Designing a minibinder against an oligopeptide transport protein

The target is a protein of the oligopeptide transport system of Eubacteriales, or possibly one domain of it.

Target sequence: MELLNINEVKKVYKLKNKEKLYAVDGVSLNIKKGKCVGLVGESGCGKSTLGKMILGIEDITDGSIVFKGKKVGDIKRKDLLRKELQMVFQDSLSAVNRRSTVLEIIGEPLSNFYKLSKEDTIKRVEELLEKVGMNRSDKNKFPHQFSGGQLQRICIARALALSPSLLVLDEPLSSLDISIQAQILNLLSDLKKDLDLTYILISHDLEAVYYLSDSIVVMYKGKIMEHIEDIKDFYEMKHPYTKRLLASSYQYRSKVDDVIEEVNNCESIDGCPYFNRCINARDICKENSPKLVEVSEGHKVACHYA

Starting binder, 71 residues: QDGLTDEEAFAQMWEEFREFFRDQIASGRLDIAAFHEAFQILVDYIVAESPAAKRRALRRMQRFMARHRRQ

Co-folded model of the target and the binder:
């Protein structure tokens, strides 16, 4: 069952000097209920912009995003479908109000949407704390009394407060050490199963994406470069950009000189977006943008030589 | 594995490995260091530029699986 349909979506920003930035540039993707889609790429590739467009936080320039049969641009603020689309933002830990109790932090969505009684809010917050592996008594504490991992559990609880069906996780591990990352990954895995959640996991950490995701989408300069529908096929990934990302995850494996990359470095080229950085590039790559083509069942690659 | 390509042999062994970690997750006993090592071998296979390098990654995965089957 498809929960979310993304159809040739574009997001264009106007820059100084009348240039345009195609932050998302013709992305099509379908997300099935109960699955986790890992959305990976370097900073500035469009993955967070796409996540915000799914939530209706950013406007869509062209194309459409459809959630449960309704365009996200048509979902009004008070629509019941709005509560089903929730996000854990990249800056959640740094943006949490340090003068608020945990009760106020997790309860904020409930107050904004439902206007529940104080007693009903407390009951729901306590339930959410237990779901994320914390104690009911933690509701009265302030952010400074918690580790980064506990604060992340609190931010996840806040995102679950309205009982969503789709949760966008924007770099949910980026501020946490390795051992705590594993705990949060296990929590997210358990929550997905127990609550029948659908995830979009935005991350540059390919090991974490591999752990949690059922499918992977690799983005570069607003375009999908490679897509596997089933994580069992991860070992077959082959786009030169994908291999570069994998190699650079563990810096000792990269034999390529450091490349200082500017997000807009190749924006005027009609060819492959990765041309200037591709060691396998040939003349056709400079002149023709490769289409995203199925190279085997459930595996698409935007490379002339895939 | 007679009759299998290197690619098919890796796919079969990789599936066994994935089942092994799925079981660890279910039991609450995920070995983070083992998972990290396995992922590094997988990356070496994917990024390998030659058949010889892919075969080295395959042999490394074989030794890894042999070590962990006994535990």
């Amino acid at each position: 069952m498809e929960l979310l349909n993304i159809n040739e979506v574009k997001k264009v920003y106007k820059l100084k000097n009348k240039e345009k930035l195609y932050a998302v540039d013709g992305v099509s993707l379908n997300i099935k209920k109960g699955k986790c889609v890992g959305l990976v790429g370097e900073s500035g590739c469009g993955k967070s912009t796409l996540g915000k467009m799914i939530l209706g936080i950013e406007d869509i320039t062209d194309g459409s995003i459809v959630f449960k049969g309704k365009k996200v641009g048509d979902i009004k603020r008070k629509d019941l479908l709005r509560k089903e689309l929730q996000m854990v933002f990249q800056d959640s830990l740094s943006a949490v109000n340090r003068r608020s109790t945990v009760l106020e932090i997790i309860g904020e969505p409930l107050s904004n949407f439902y206007k529940l009684s104080k007693e009903d809010t407390i009951k729901r917050v306590e339930e959410l704390l237990e779901k994320v592996g914390m104690n009911r008594s933690d509701k009265n504490k302030f952010p400074h009394q918690f580790s980064g991992g506990q604060l992340q559990r609190i931010c996840i609880a806040r995102a679950l407060a309205l009982s969503p069906s789709l949760l966008v996780l924007d770099e949910p591990l980026s501020s946490l050490d390795i051992s705590i990352q594993a705990q949060i990954l296990n929590l997210l895995s358990d929550l997905k199963k127990d609550l029948d959640l659908t995830y979009i996991l935005i991350s540059h950490d390919l090991e974490a994406v591999y752990y949690l995701s059922d499918s992977i989408v690799v983005m570069y300069k607003g375009k999908i470069m490679e897509h596997i529908e089933d994580i069992k096929d991860f070992y077959e990934m082959k786009h030169p950009y994908t291999k570069r990302l994998l190699a650079s995850s563990y810096q000792y494996r990269s034999k390529v000189d450091d490349v200082i990359e500017e997000v807009n470095n190749c924006e005027s080229i009609d060819g492959c977006p990765y041309f200037n950085r591709c060691i396998n590039a040939r003349d056709i790559c400079k002149e023709n943008s490769p289409k995203l083509v199925e190279v085997s069942e459930g595996h698409k690659v935007a490379c002339h030589y895939a | 594995q007679d009759g299998l390509t290197d690619e098919e042999a890796f796919a079969q062994m990789w599936e066994e490995f994935r089942e092994f970690f799925r079981d660890q997750i279910a039991s609450g006993r995920l070995d983070i260091a083992a998972f990290h090592e396995a992922f590094q071998i997988l990356v070496d296979y994917i990024v390998a530029e030659s058949p010889a390098a892919k075969r080295r990654a395959l042999r490394r995965m074989q030794r890894f699986m042999a070590r962990h089957r006994r535990q």

The target site is largely helical. It offers aromatic and aliphatic side chains, including Tyr210, Tyr211, Phe234, Tyr235 and Leu246, along with the acidic Glu207 and a loop carrying Ile231, Lys232 and Asp233. The binder meets it with two helices and the loop between them.

All structures and outcomes here are computed predictions, untested by experiment. Each step mutates the template, meaning the best binder so far, and is compared with it.

1. Phe10Ala has a favorable predicted effect on binding. In the first helix, alanine touches target Tyr235 just as phenylalanine does. Elsewhere, binder Arg18 gains a hydrogen bond to the backbone of target Tyr210, and the backbone of binder Gln40 gains one to target Tyr250. Removing the bulky ring may let the helices settle differently. This variant becomes the template.

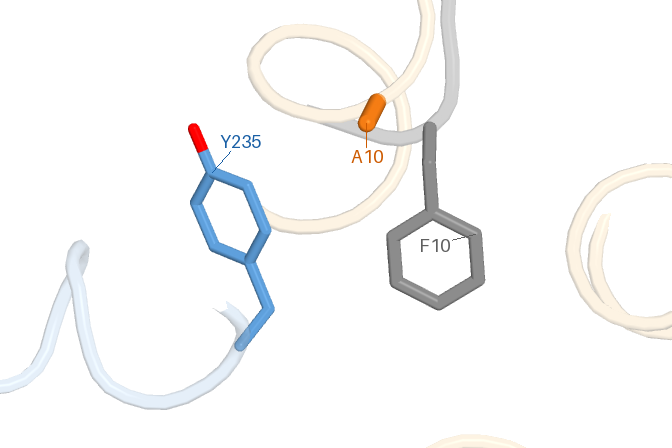
Phe10Ala beside target Tyr235, with the old side chain in gray, the new one in orange and the target in blue. In every panel, a dashed line is a polar contact in that particular model; a bond that most other predictions lack is treated as absent in the text.

2. The Arg18Lys and Val43Leu variant is assessed next, and its predicted binding is far weaker than the template's. Lysine forms a salt bridge with target Asp230 but lacks arginine's hydrogen bond to the backbone of target Tyr210. In the second helix, leucine keeps valine's partners, target Leu246 and Tyr250, though its extra bulk may fit poorly. Either mutation could be responsible, and neither is kept.

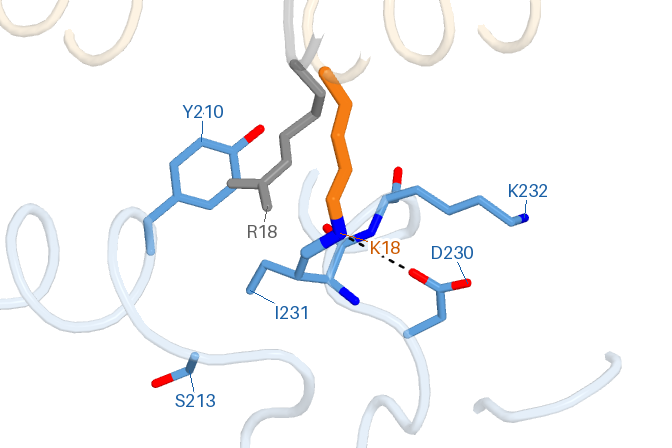
Arg18Lys with target Tyr210, Ser213, Asp230, Ile231 and Lys232.

3. With Glu15Asp, the binder is expected to bind much as before. Glutamate at this first-helix position has no steady target contact, and aspartate only grazes target Lys232, so there seems little to choose between the two acids. The template stays.

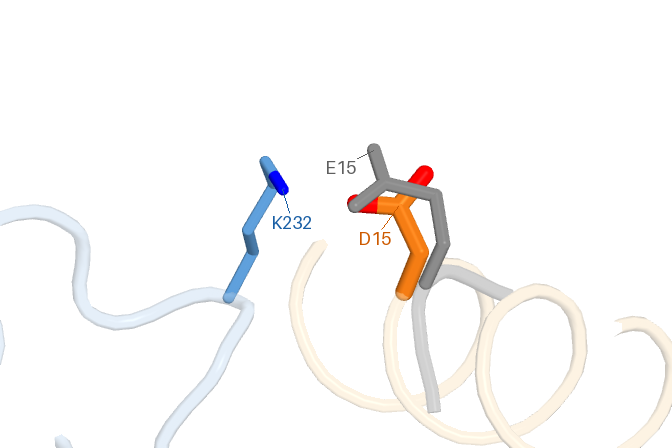
Glu15Asp near target Lys232.

4. The Met13Leu and Ile25Leu variant is modelled as about as good a binder as the template. Both positions lie in the first helix. Position 13 has no lasting target contact with either residue, while position 25 exchanges target Tyr211 for Asn186. Neither mutation is carried forward.

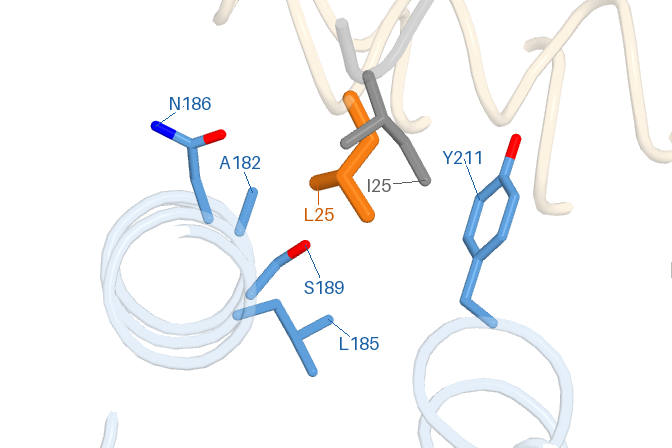
Ile25Leu with target Ala182, Leu185, Asn186, Ser189 and Tyr211.

5. His36Asn with Leu42Ile makes predicted binding weaker. In the second helix, histidine hydrogen-bonds to target Glu207, which the shorter asparagine scarcely reaches. Isoleucine, branched closer to the backbone than leucine, retains target Tyr210 and Phe234 but loses Tyr235. Either loss could matter, and the pair is dropped.

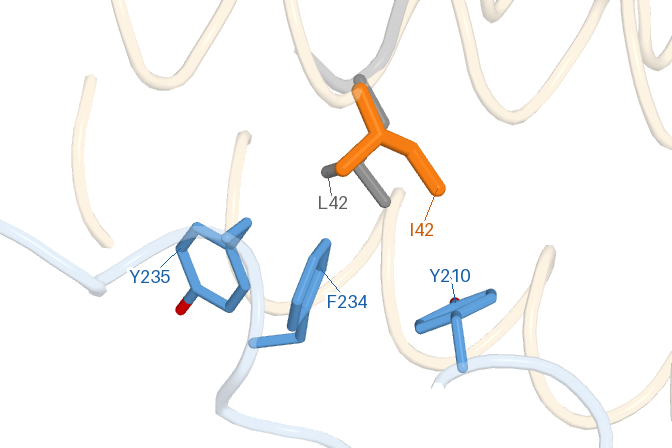
Leu42Ile with target Tyr210, Phe234 and Tyr235.

6. Glu7Asp with Phe17Tyr has a roughly neutral predicted effect. In the first helix, position 7 loses a faint contact with target Tyr235. Tyrosine at 17 keeps the ring contact with target Tyr210 and adds packing and a hydrogen bond to target Tyr211. A new hydrogen bond need not help, since its partners must give up bonds to water. The template is unchanged.

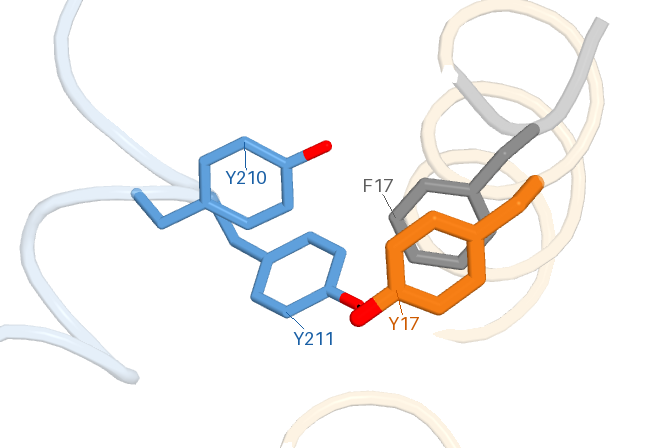
Phe17Tyr beside target Tyr210 and Tyr211.

7. With Gln12Ala, Glu15His and Leu30Phe, the binder is predicted to bind more tightly. Unlike glutamate, histidine at 15 rests against target Lys232 and hydrogen-bonds to target Asp233. Position 12 has no steady contact before or after, and loop position 30 stays against target Tyr211. Histidine offers the most visible explanation, but this step alone cannot assign credit. All three mutations enter the template.

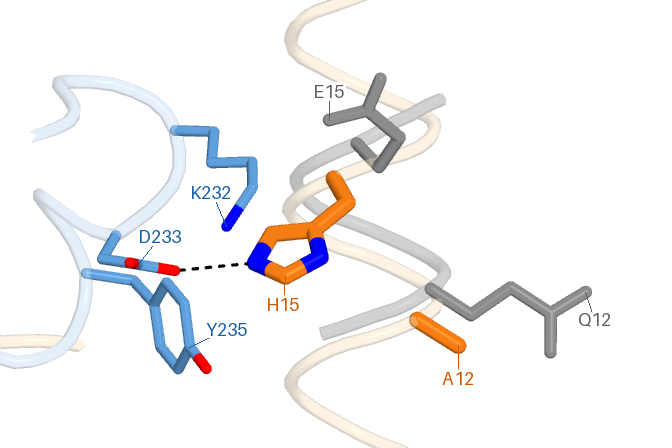
Glu15His and Gln12Ala with target Lys232, Asp233 and Tyr235.

8. The Asp44Ala variant has computed binding on par with the template's. This second-helix aspartate only brushes target Tyr250, and alanine makes no steady contact, suggesting that the side chain contributes little. The template keeps aspartate.

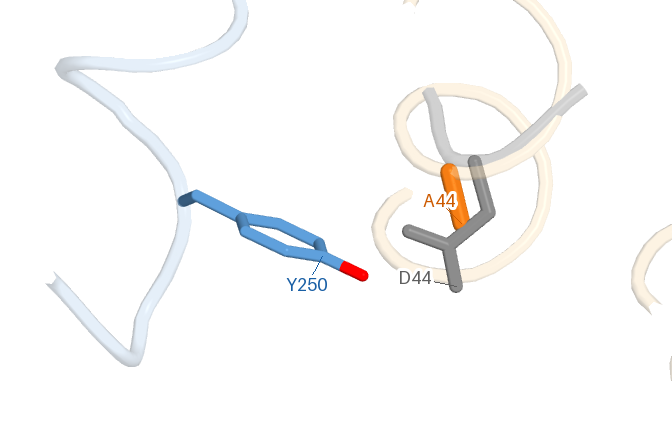
Asp44Ala near target Tyr250.

9. The His15Glu variant is predicted to be a worse binder than the template. The hydrogen bond to target Asp233 disappears, and contact with target Lys232 becomes marginal. This reversal isolates one mutation from step 7 and supports a contribution from the histidine, which is retained.

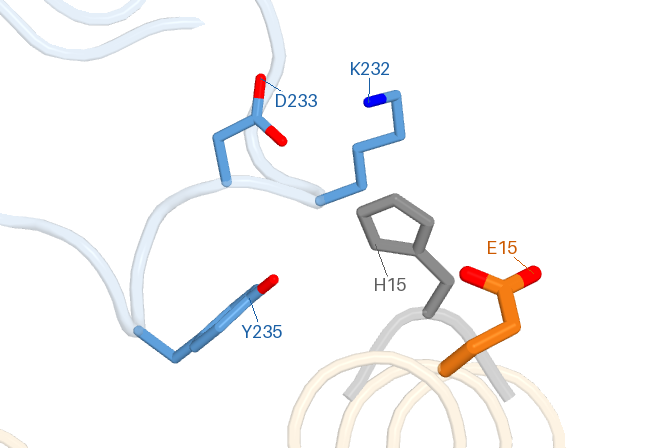
His15Glu with target Lys232, Asp233 and Tyr235.

10. His15Val makes predicted binding far weaker. Valine's side chain cannot hydrogen-bond to target Asp233 and hardly reaches target Lys232. Because an uncharged replacement also suffers, histidine probably does more than remove a negative charge. Valine's poor suitability for helices may add to the penalty. Histidine stays.

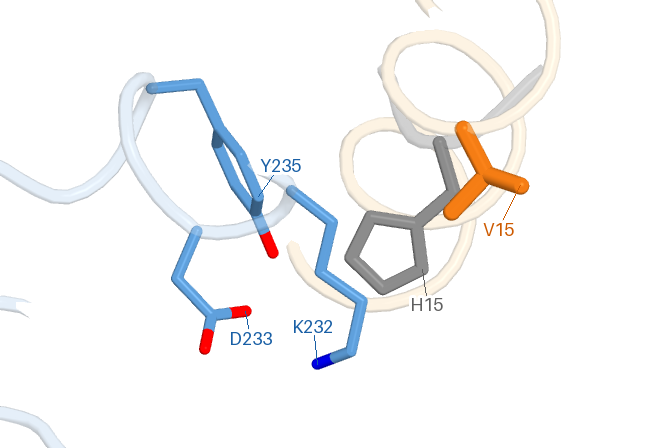
His15Val with target Lys232, Asp233 and Tyr235.

11. Tyr45Met has a strongly unfavorable predicted effect. The second-helix tyrosine lies against target Tyr235, whereas the flexible methionine makes only a glancing contact. Binder His15 also loses its hold on target Lys232 and Asp233, although binder Glu7 and Ala10 gain contacts with target Tyr235. The ring may therefore help position both helices, and it is kept.

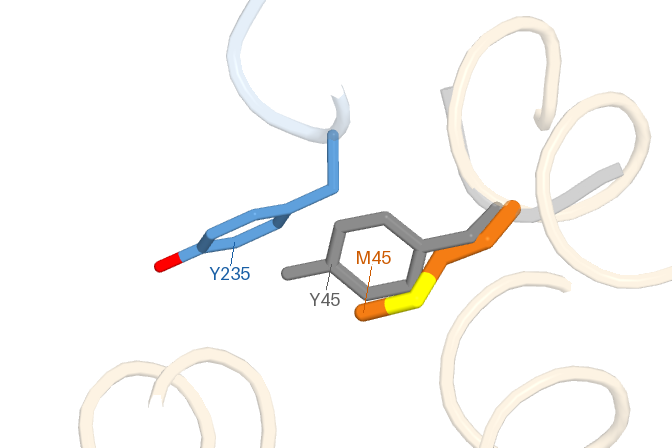
Tyr45Met beside target Tyr235.

12. With Trp14Met, Phe30Tyr and Val43Gln, the binder is expected to bind far less tightly. Methionine largely loses the first-helix tryptophan's contact with target Tyr235, and position 30 moves from target Tyr211 to Ala182. Glutamine replaces valine's nonpolar contact with target Leu246 by hydrogen bonds to that residue's backbone and to target Ser249. These bonds apparently cannot offset the lost packing, though the individual effects are inseparable. All three mutations are discarded.

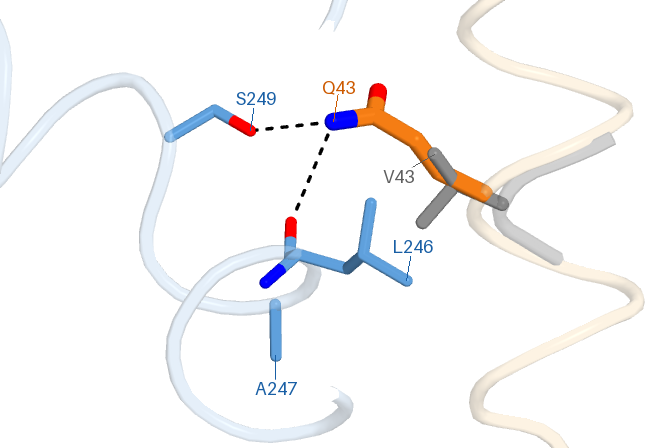
Val43Gln with target Leu246, Ala247 and Ser249.

13. The Arg18His and Val47Leu variant is modelled as a better binder than the template. Histidine keeps contact with target Ile231 and Lys232 but gives up target Tyr210, while binder Arg22 gains a hydrogen bond to the backbone of target Ser213. In the second helix, the longer leucine reaches target Ala247 as well as Lys243. Either mutation may supply the gain, and both are adopted. Arginine's bond to the target Tyr210 backbone is dispensable here, a caution against blaming step 2 on its loss alone.

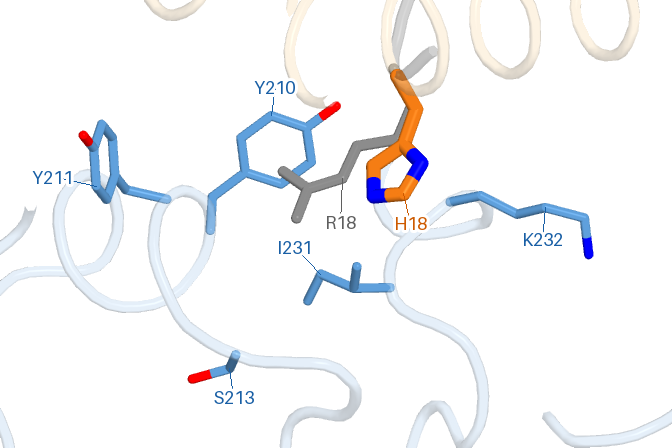
Arg18His with target Tyr210, Tyr211, Ser213, Ile231 and Lys232.

14. Combining His15Glu, His18Arg and Phe30Leu makes predicted binding weaker. Positions 18 and 30 keep their target partners, but position 15 loses its hydrogen bond to target Asp233, and binder Arg22 loses its bond to target Ser213. The result agrees with step 9, without revealing what the other two reversals cost. The template stands.

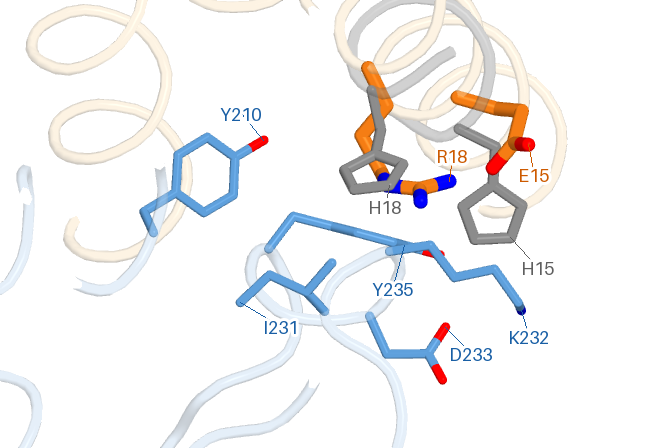
His18Arg and His15Glu with target Tyr210, Ile231, Lys232, Asp233 and Tyr235.

The best design comes from step 13. It carries Phe10Ala, Gln12Ala, Glu15His, Arg18His, Leu30Phe and Val47Leu, has a confidently modelled interface, and is predicted to bind far better than the starting binder.

Final sequence: QDGLTDEEAAAAMWHEFHEFFRDQIASGRFDIAAFHEAFQILVDYILAESPAAKRRALRRMQRFMARHRRQ

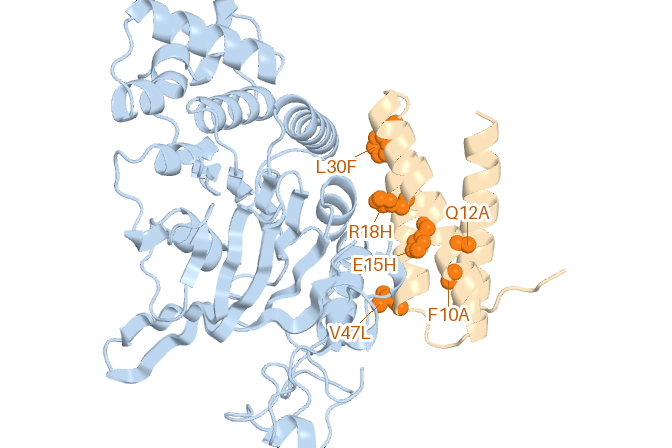
The final complex, with the target in pale blue, the binder in pale orange and the side chains that differ from the start as orange spheres.

For this target, the predictions favor a broad hydrophobic face. Binder Phe35, Phe39, Leu42 and Ile46 together cover target Tyr210, Tyr211, Phe234 and Tyr235. Binder Trp14 and Tyr45 add rings against target Tyr235, while binder Phe17, Phe21, Ile25 and Phe30 meet target Tyr210 or Tyr211. Of these positions, only 45 is tested alone, and there tyrosine is strongly preferred to methionine. A small residue is favored at binder position 10.

Among polar contacts, the predictions most clearly favor histidine at binder position 15, facing target Lys232 and Asp233. Histidines at binder positions 18 and 36, valine at 43 and leucine at 47 also belong to the favored design, though their support comes from combined mutations. The predictions argue against an acid or valine at 15, against removing rings beside target Tyr235 at 45 and possibly 14, and against counting on new hydrogen bonds to repay lost hydrophobic packing.